The starting design was a 63-residue minibinder against a DUF402 domain-containing protein from Chloroflexota.

Target: MHGREVWRYRGRVLERQPQRVLLEAFFDRAEMPFFGLVLRPGDRFLEAYFGDRWYNIFEIHDRDTDALKAWYANITRPAEIGTETIAYVDLALDLLIYPDGQQKVLDEEEFAALPLSQEERLQALAALGELQTHTASPQGLALLSGLRSLFRP

Starting design: MIEFEIELEYLDGETEEELRERLRLEALAAAEEGEDGPFNPYSMGYQFYRKQLRREARELRRQ

The binder's N-terminal strand paired with two target strands, around target W7 and Y88. Its first helix lay over target R12 and F26, and a loop led to a second helix that set F48 among the target's F34, L39, F45, F58 and Y72. All structures here were predicted, and every effect was computed from them rather than measured. Edited positions always belong to the binder.

## Candidate 1

L8->K replaced a strand leucine that packed against target V13, E84, T85 and I86 and paired with E84's backbone. The variant's predicted affinity decreased. Lysine only grazed V13, suggesting that this site needed a nonpolar side chain.

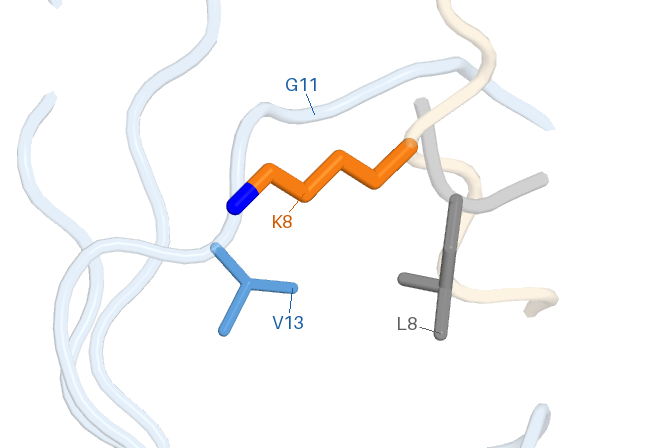
L8->K near target G11 and V13, with the old binder overlaid on the new pose (old side chain gray, new orange, target residues blue). In every panel, a dashed line is a polar contact in that particular model; only those that persist from model to model count as bonds in the text.

## Candidate 2

E3->D was combined with A30->G. E3 had formed a salt bridge with target R4, while A30 scarcely reached target D28. Together, the edits compromised predicted affinity. D3 lost the bridge and turned toward target Y88, V89 and D90, and binder M1 lost packing. Disturbed strand pairing or a glycine-loosened helix could have been responsible.

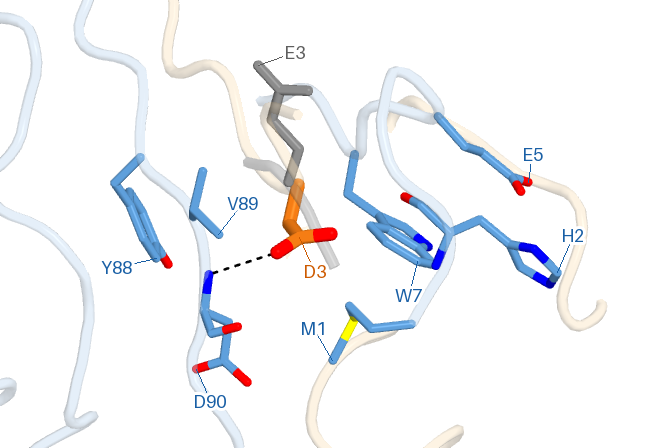
E3->D with target E5, W7, Y88, V89 and D90.

## Candidate 3

M44->P altered a loop residue nestled against target Y9, A25, F26, F27 and F45. The modelled result was weaker binding. Proline retained only Y9, probably giving up packing without offering hydrogen bonds in return.

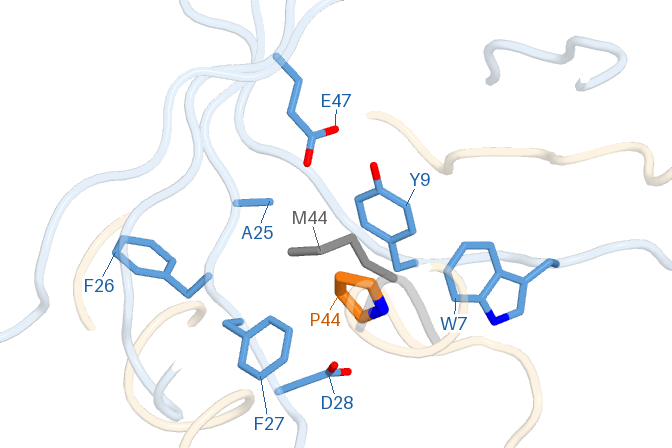
M44->P with target Y9, A25, F26 and F27.

## Candidate 4

E7->D, at a strand residue resting on target R10, accompanied M44->Q in the same largely aromatic pocket. In the prediction, the pair favored complex formation, and it became the working design. D7 added a salt bridge to target R8. Q44 kept Y9 and hydrogen-bonded to target E47 and, through its backbone, D28. These polar contacts may have outweighed the lost packing, though neither edit was tested alone.

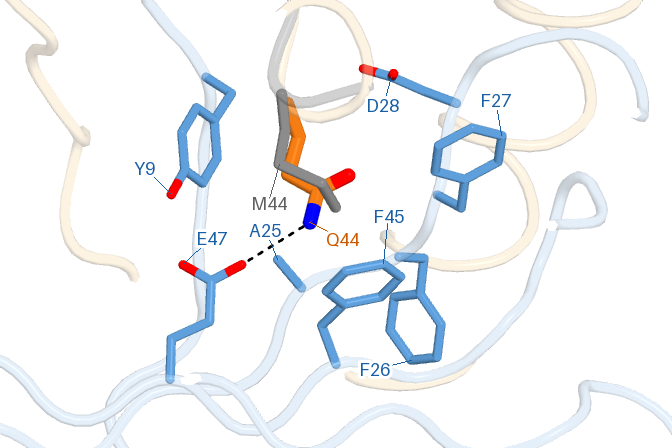
M44->Q with target Y9, D28, F45 and E47.

## Candidate 5

D7->Y removed the aspartate bridging to target R8. Computationally, this binder bound less favorably than the working design. Tyrosine kept the backbone pairing and lay against target R8, R10 and T85, but packing apparently could not replace an acid between two arginines.

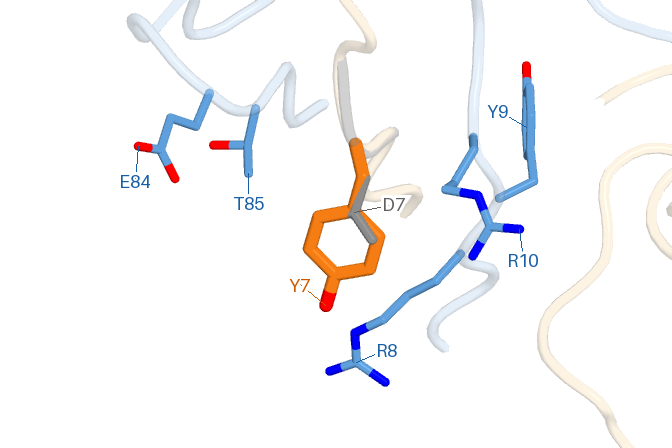
D7->Y with target R8, R10 and T85.

## Candidate 6

G45->E added a side chain at the start of the second helix, where the backbone hydrogen-bonded to target D28. Predicted affinity fell sharply. E45 contacted target F27 and formed a salt bridge with R29, but both this backbone bond and Q44's bond to D28 disappeared. The side chain likely prevented a close approach.

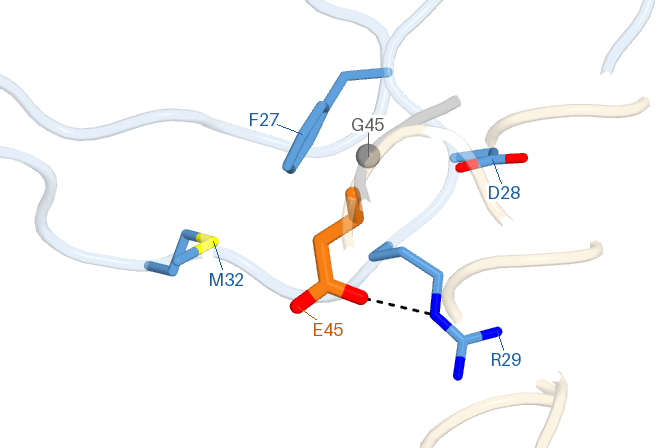
G45->E with target F27, D28 and R29.

## Candidate 7

I2->R changed a residue lying on target W7, and P41->D one with no consistent target contact. With both introduced, predicted affinity was conserved, and the working design stood. R2 preserved the W7 contact and backbone pairing with target D90, while D41 only brushed target R8, consistent with tolerant positions.

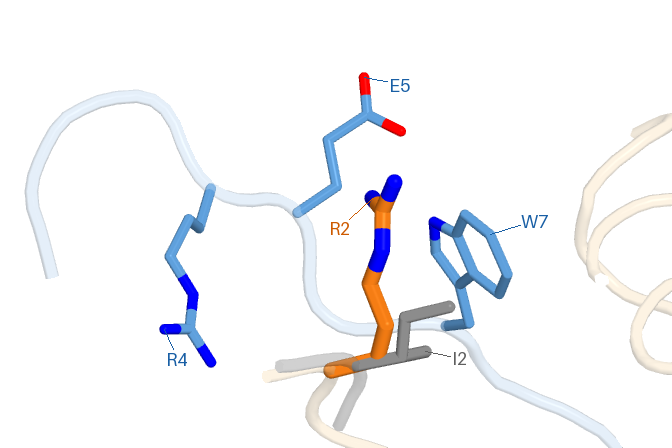
I2->R with target R4, E5 and W7.

## Candidate 8

A27->R was paired with Y42->D. A27 had rested on target F26 and D28, while Y42 skimmed target R8. The pair produced weaker modelled binding. R27 gained a salt bridge to D28 but approached target R10, D42 made only marginal contacts, and binder D7 lost its bridge to R8. Repulsion between the arginines may have contributed.

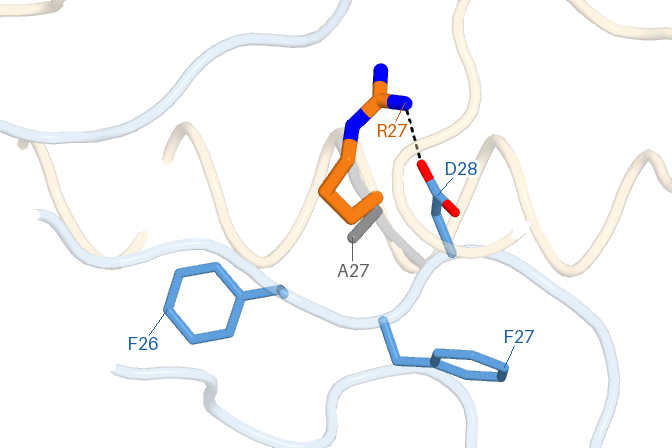
A27->R with target F26, F27 and D28.

## Candidate 9

I6->S replaced a strand residue packed among target Y9, R10, Y49, I86 and Y88. The edit was predicted to strongly disfavor complex formation. The binder shifted, leaving S6 hydrogen-bonded to target E84 instead. Isoleucine's nonpolar bulk had probably held the strand in register.

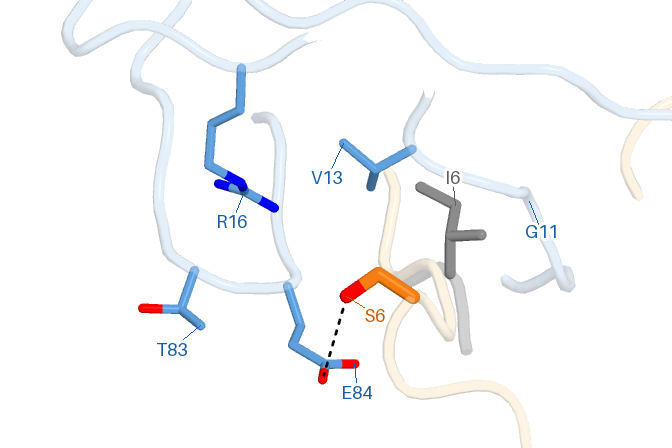
I6->S near target V13, T83 and E84, with the old binder overlaid on the new pose.

## Candidate 10

E16->K altered a residue at the fringe of target R12, and Y49->M one lying on target R29 and M32. Computationally, the variant compared unfavorably with the working design. M49 kept only M32, and K16 remained peripheral. Either the lost R29 contact or added positive charge near R12 might explain this.

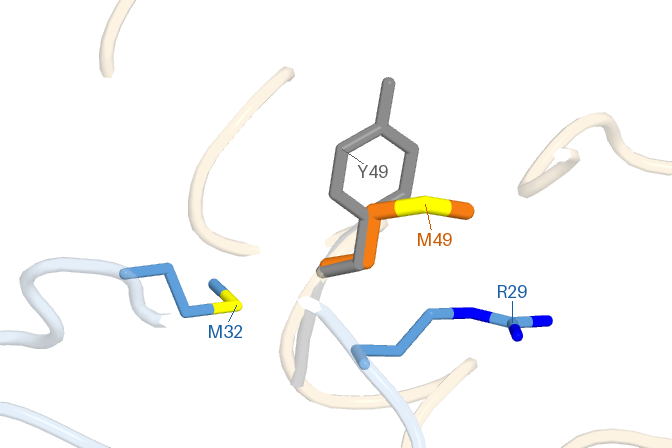
Y49->M with target R29 and M32.

## Candidate 11

E5->D came with R20->I. Binder E5 had paired with the backbone of target W7 and Y9 and formed a salt bridge with R8; R20 had bridged to target E24. Predicted affinity decreased greatly. The binder moved, with D5 meeting target R10 and I20 lying on target R12 and F26. Aspartate's poor fit to strands may have upset the pairing, although the lost E24 bridge could also have mattered.

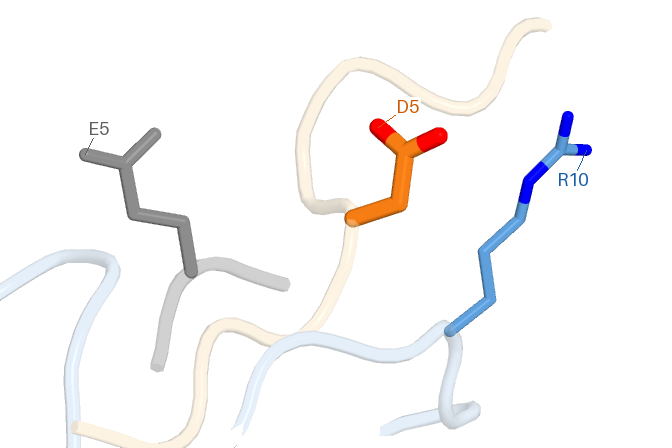
E5->D near target R10, with the old binder overlaid on the new pose.

## Candidate 12

Y42->D returned, now with Q47->N. Y42 had grazed target R8, and Q47 target Y9, F58 and N74. These edits lowered predicted affinity. D42 stayed marginal and N47 brushed only N74, changes too faint to explain the result.

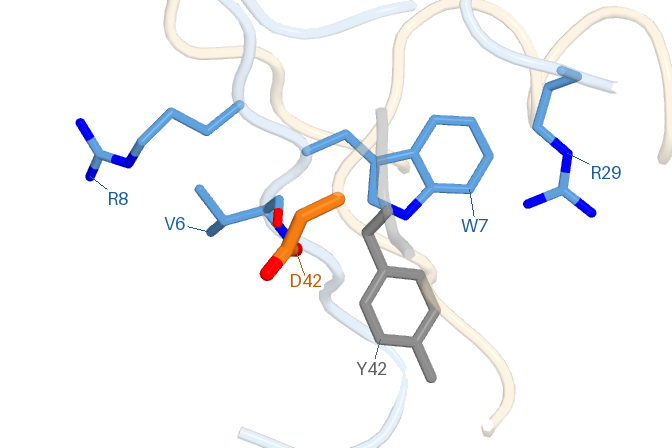
Y42->D with target V6, W7, R8 and R29.

## Candidate 13

E9->Y removed a salt bridge to target R10, while Q44->Y enlarged the residue hydrogen-bonded to target E47. Weaker binding was predicted. Y44 kept the hydrogen bonds and added packing on target A25 and F45, whereas Y9 of the binder lay uncharged against target R10 and R12. The missing acid was a plausible, but unisolated, cause.

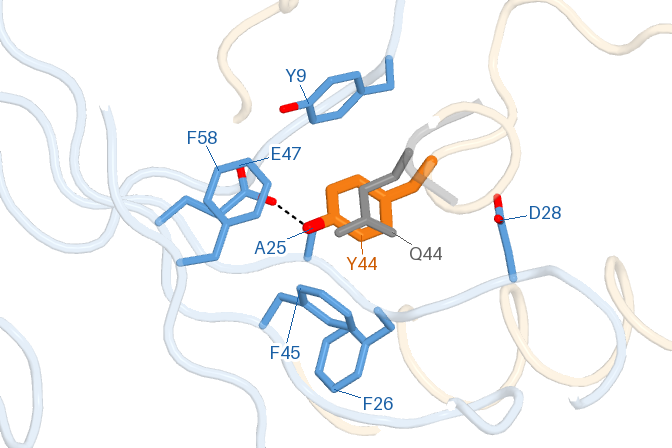
Q44->Y with target Y9, A25, F45 and E47.

## Candidate 14

L23->D changed a first-helix leucine that lay on target R12 and F26. In the model, it favored complex formation and was carried into the working design. D23 kept the F26 contact and formed a salt bridge with R12, as did binder E9. An acid apparently suited this arginine-rich surface better than leucine.

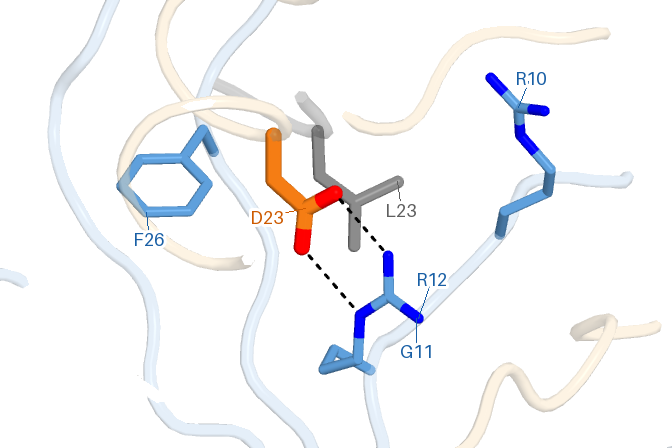
L23->D with target R10, R12 and F26.

## Candidate 15

N40->W enlarged a loop residue that hardly reached target R29. Computationally, this binder bound less well than the working design. Tryptophan packed against R29, but binder P41 lost its backbone bond to target R8, suggesting that the bulky ring disturbed the loop.

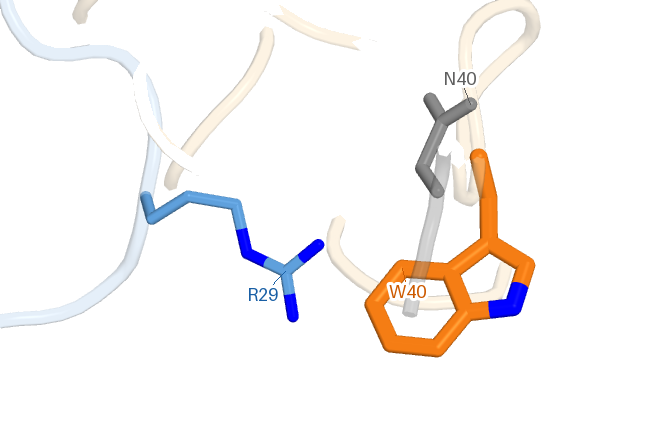
N40->W with target R29.

## Candidate 16

I6->F and G45->W introduced aromatic rings together. I6 had packed against target Y9, L23 and Y49, and G45's backbone had bonded to target D28. Predicted affinity dropped steeply. The complex could not be modelled reliably, so new contacts were unknown; crowding at either site was plausible.

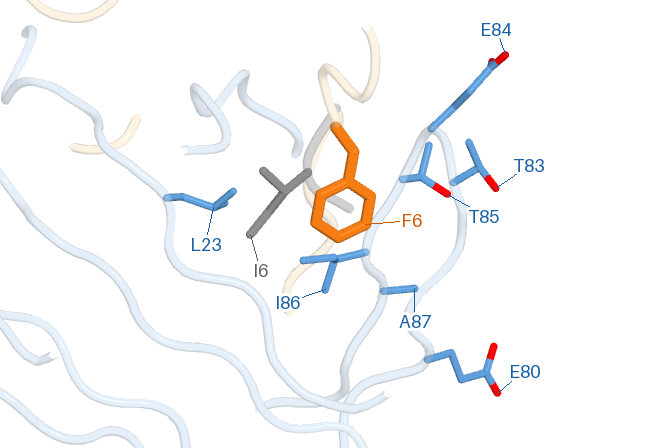
I6->F near target L23, T85 and I86, with the variant overlaid on the earlier design's pose.

## Candidate 17

E5->I removed a salt bridge to target R8, and Q47->K altered a residue resting on target W7. Together they improved predicted affinity, giving the next working design. I5 retained the strand pairing and packed against target V6, R8 and T85. K47 hydrogen-bonded to target N74 and formed salt bridges with D90 and D94. A strand-favoring branched residue and a well-placed positive charge may both have helped.

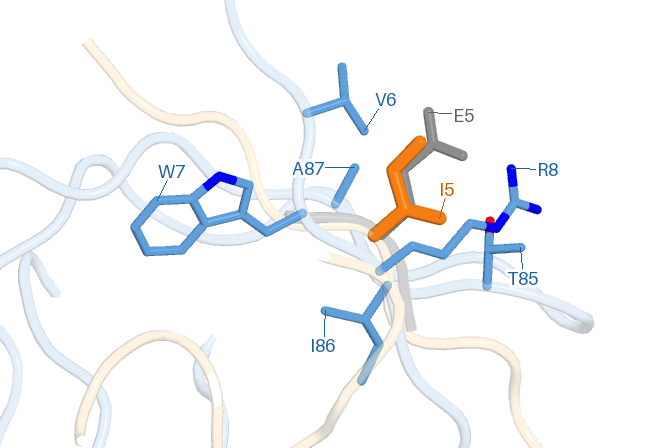
E5->I with target V6, W7, R8 and T85.

## Candidate 18

E3->K reversed the charge of a residue that by then made only backbone bonds, to target E5 and W7. Modelled binding was essentially unaltered, and the edit was not kept. K3 preserved those bonds and lay against target R4, suggesting that pairing mattered more than charge here.

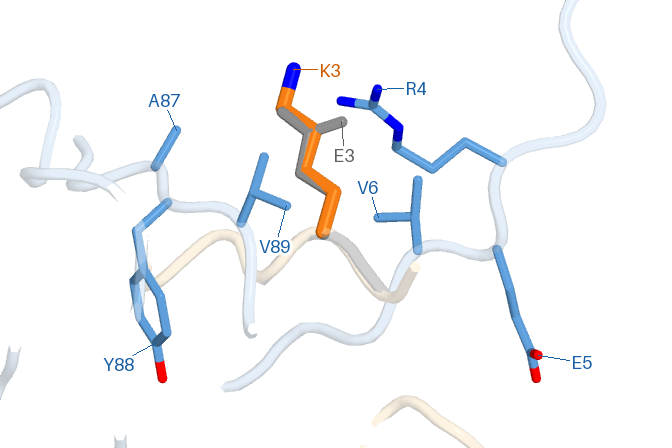
E3->K with target R4, E5 and V6.

## Candidate 19

Y10->E replaced a tyrosine that packed on target V13 and hydrogen-bonded to target R12, R16 and T83. Predicted complex formation was about the same, so the working design was retained. E10 lost the T83 bond but formed a salt bridge with R16, apparently an even exchange.

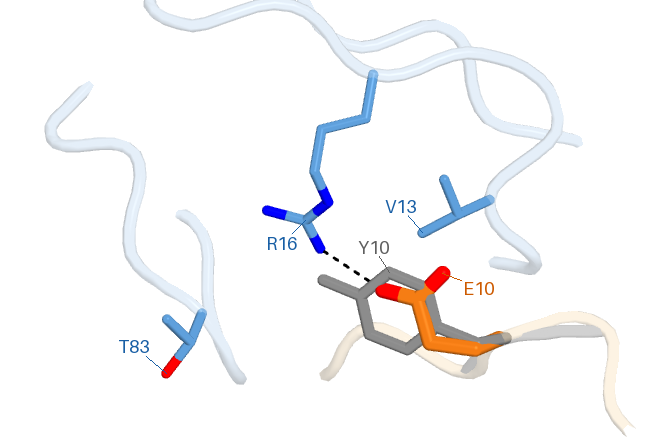
Y10->E with target V13, R16 and T83.

## The resulting design

The best design was candidate 17, carrying E5->I, E7->D, L23->D, M44->Q and Q47->K. Its interface was modelled with confidence, and it was predicted to bind far better than the starting design.

Final design: MIEFIIDLEYLDGETEEELRERDRLEALAAAEEGEDGPFNPYSQGYKFYRKQLRREARELRRQ

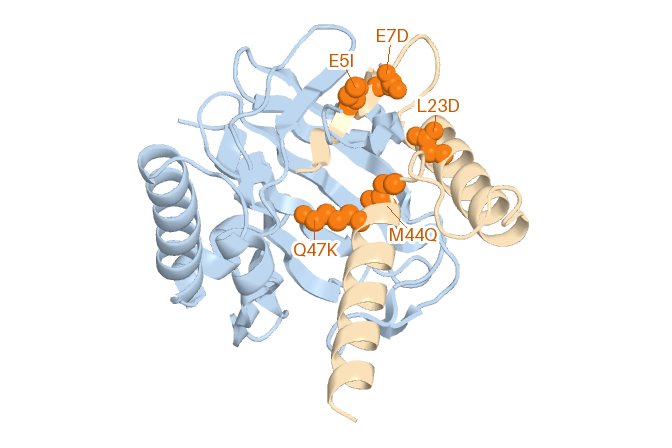
The whole final complex, with the target pale blue, the binder pale orange and side chains that differ from the start as orange spheres.

The predictions favored a binder strand paired on both edges with the target and anchored by aliphatic I6 and L8. They favored acids at binder positions 7, 9 and 23, facing target R8, R10 and R12, and glycine at 45, letting the backbone reach target D28. Binder I5 on target V6 and T85, Q44 bonded to target E47, and K47 beside target D90 and D94 were also favored, though each arrived with a partner edit. Binder F48 in the aromatic pocket and K51 beside target D94 and D107 were prominent contacts but were never varied. Positions 2, 3, 10 and 41 tolerated some change.

The predictions argued against polar residues at binder positions 6 and 8, proline at 44, a side chain at 45, and large rings at 7 or 40. New salt bridges or packing were not favored when they came at the cost of backbone hydrogen bonds in the binder's loop.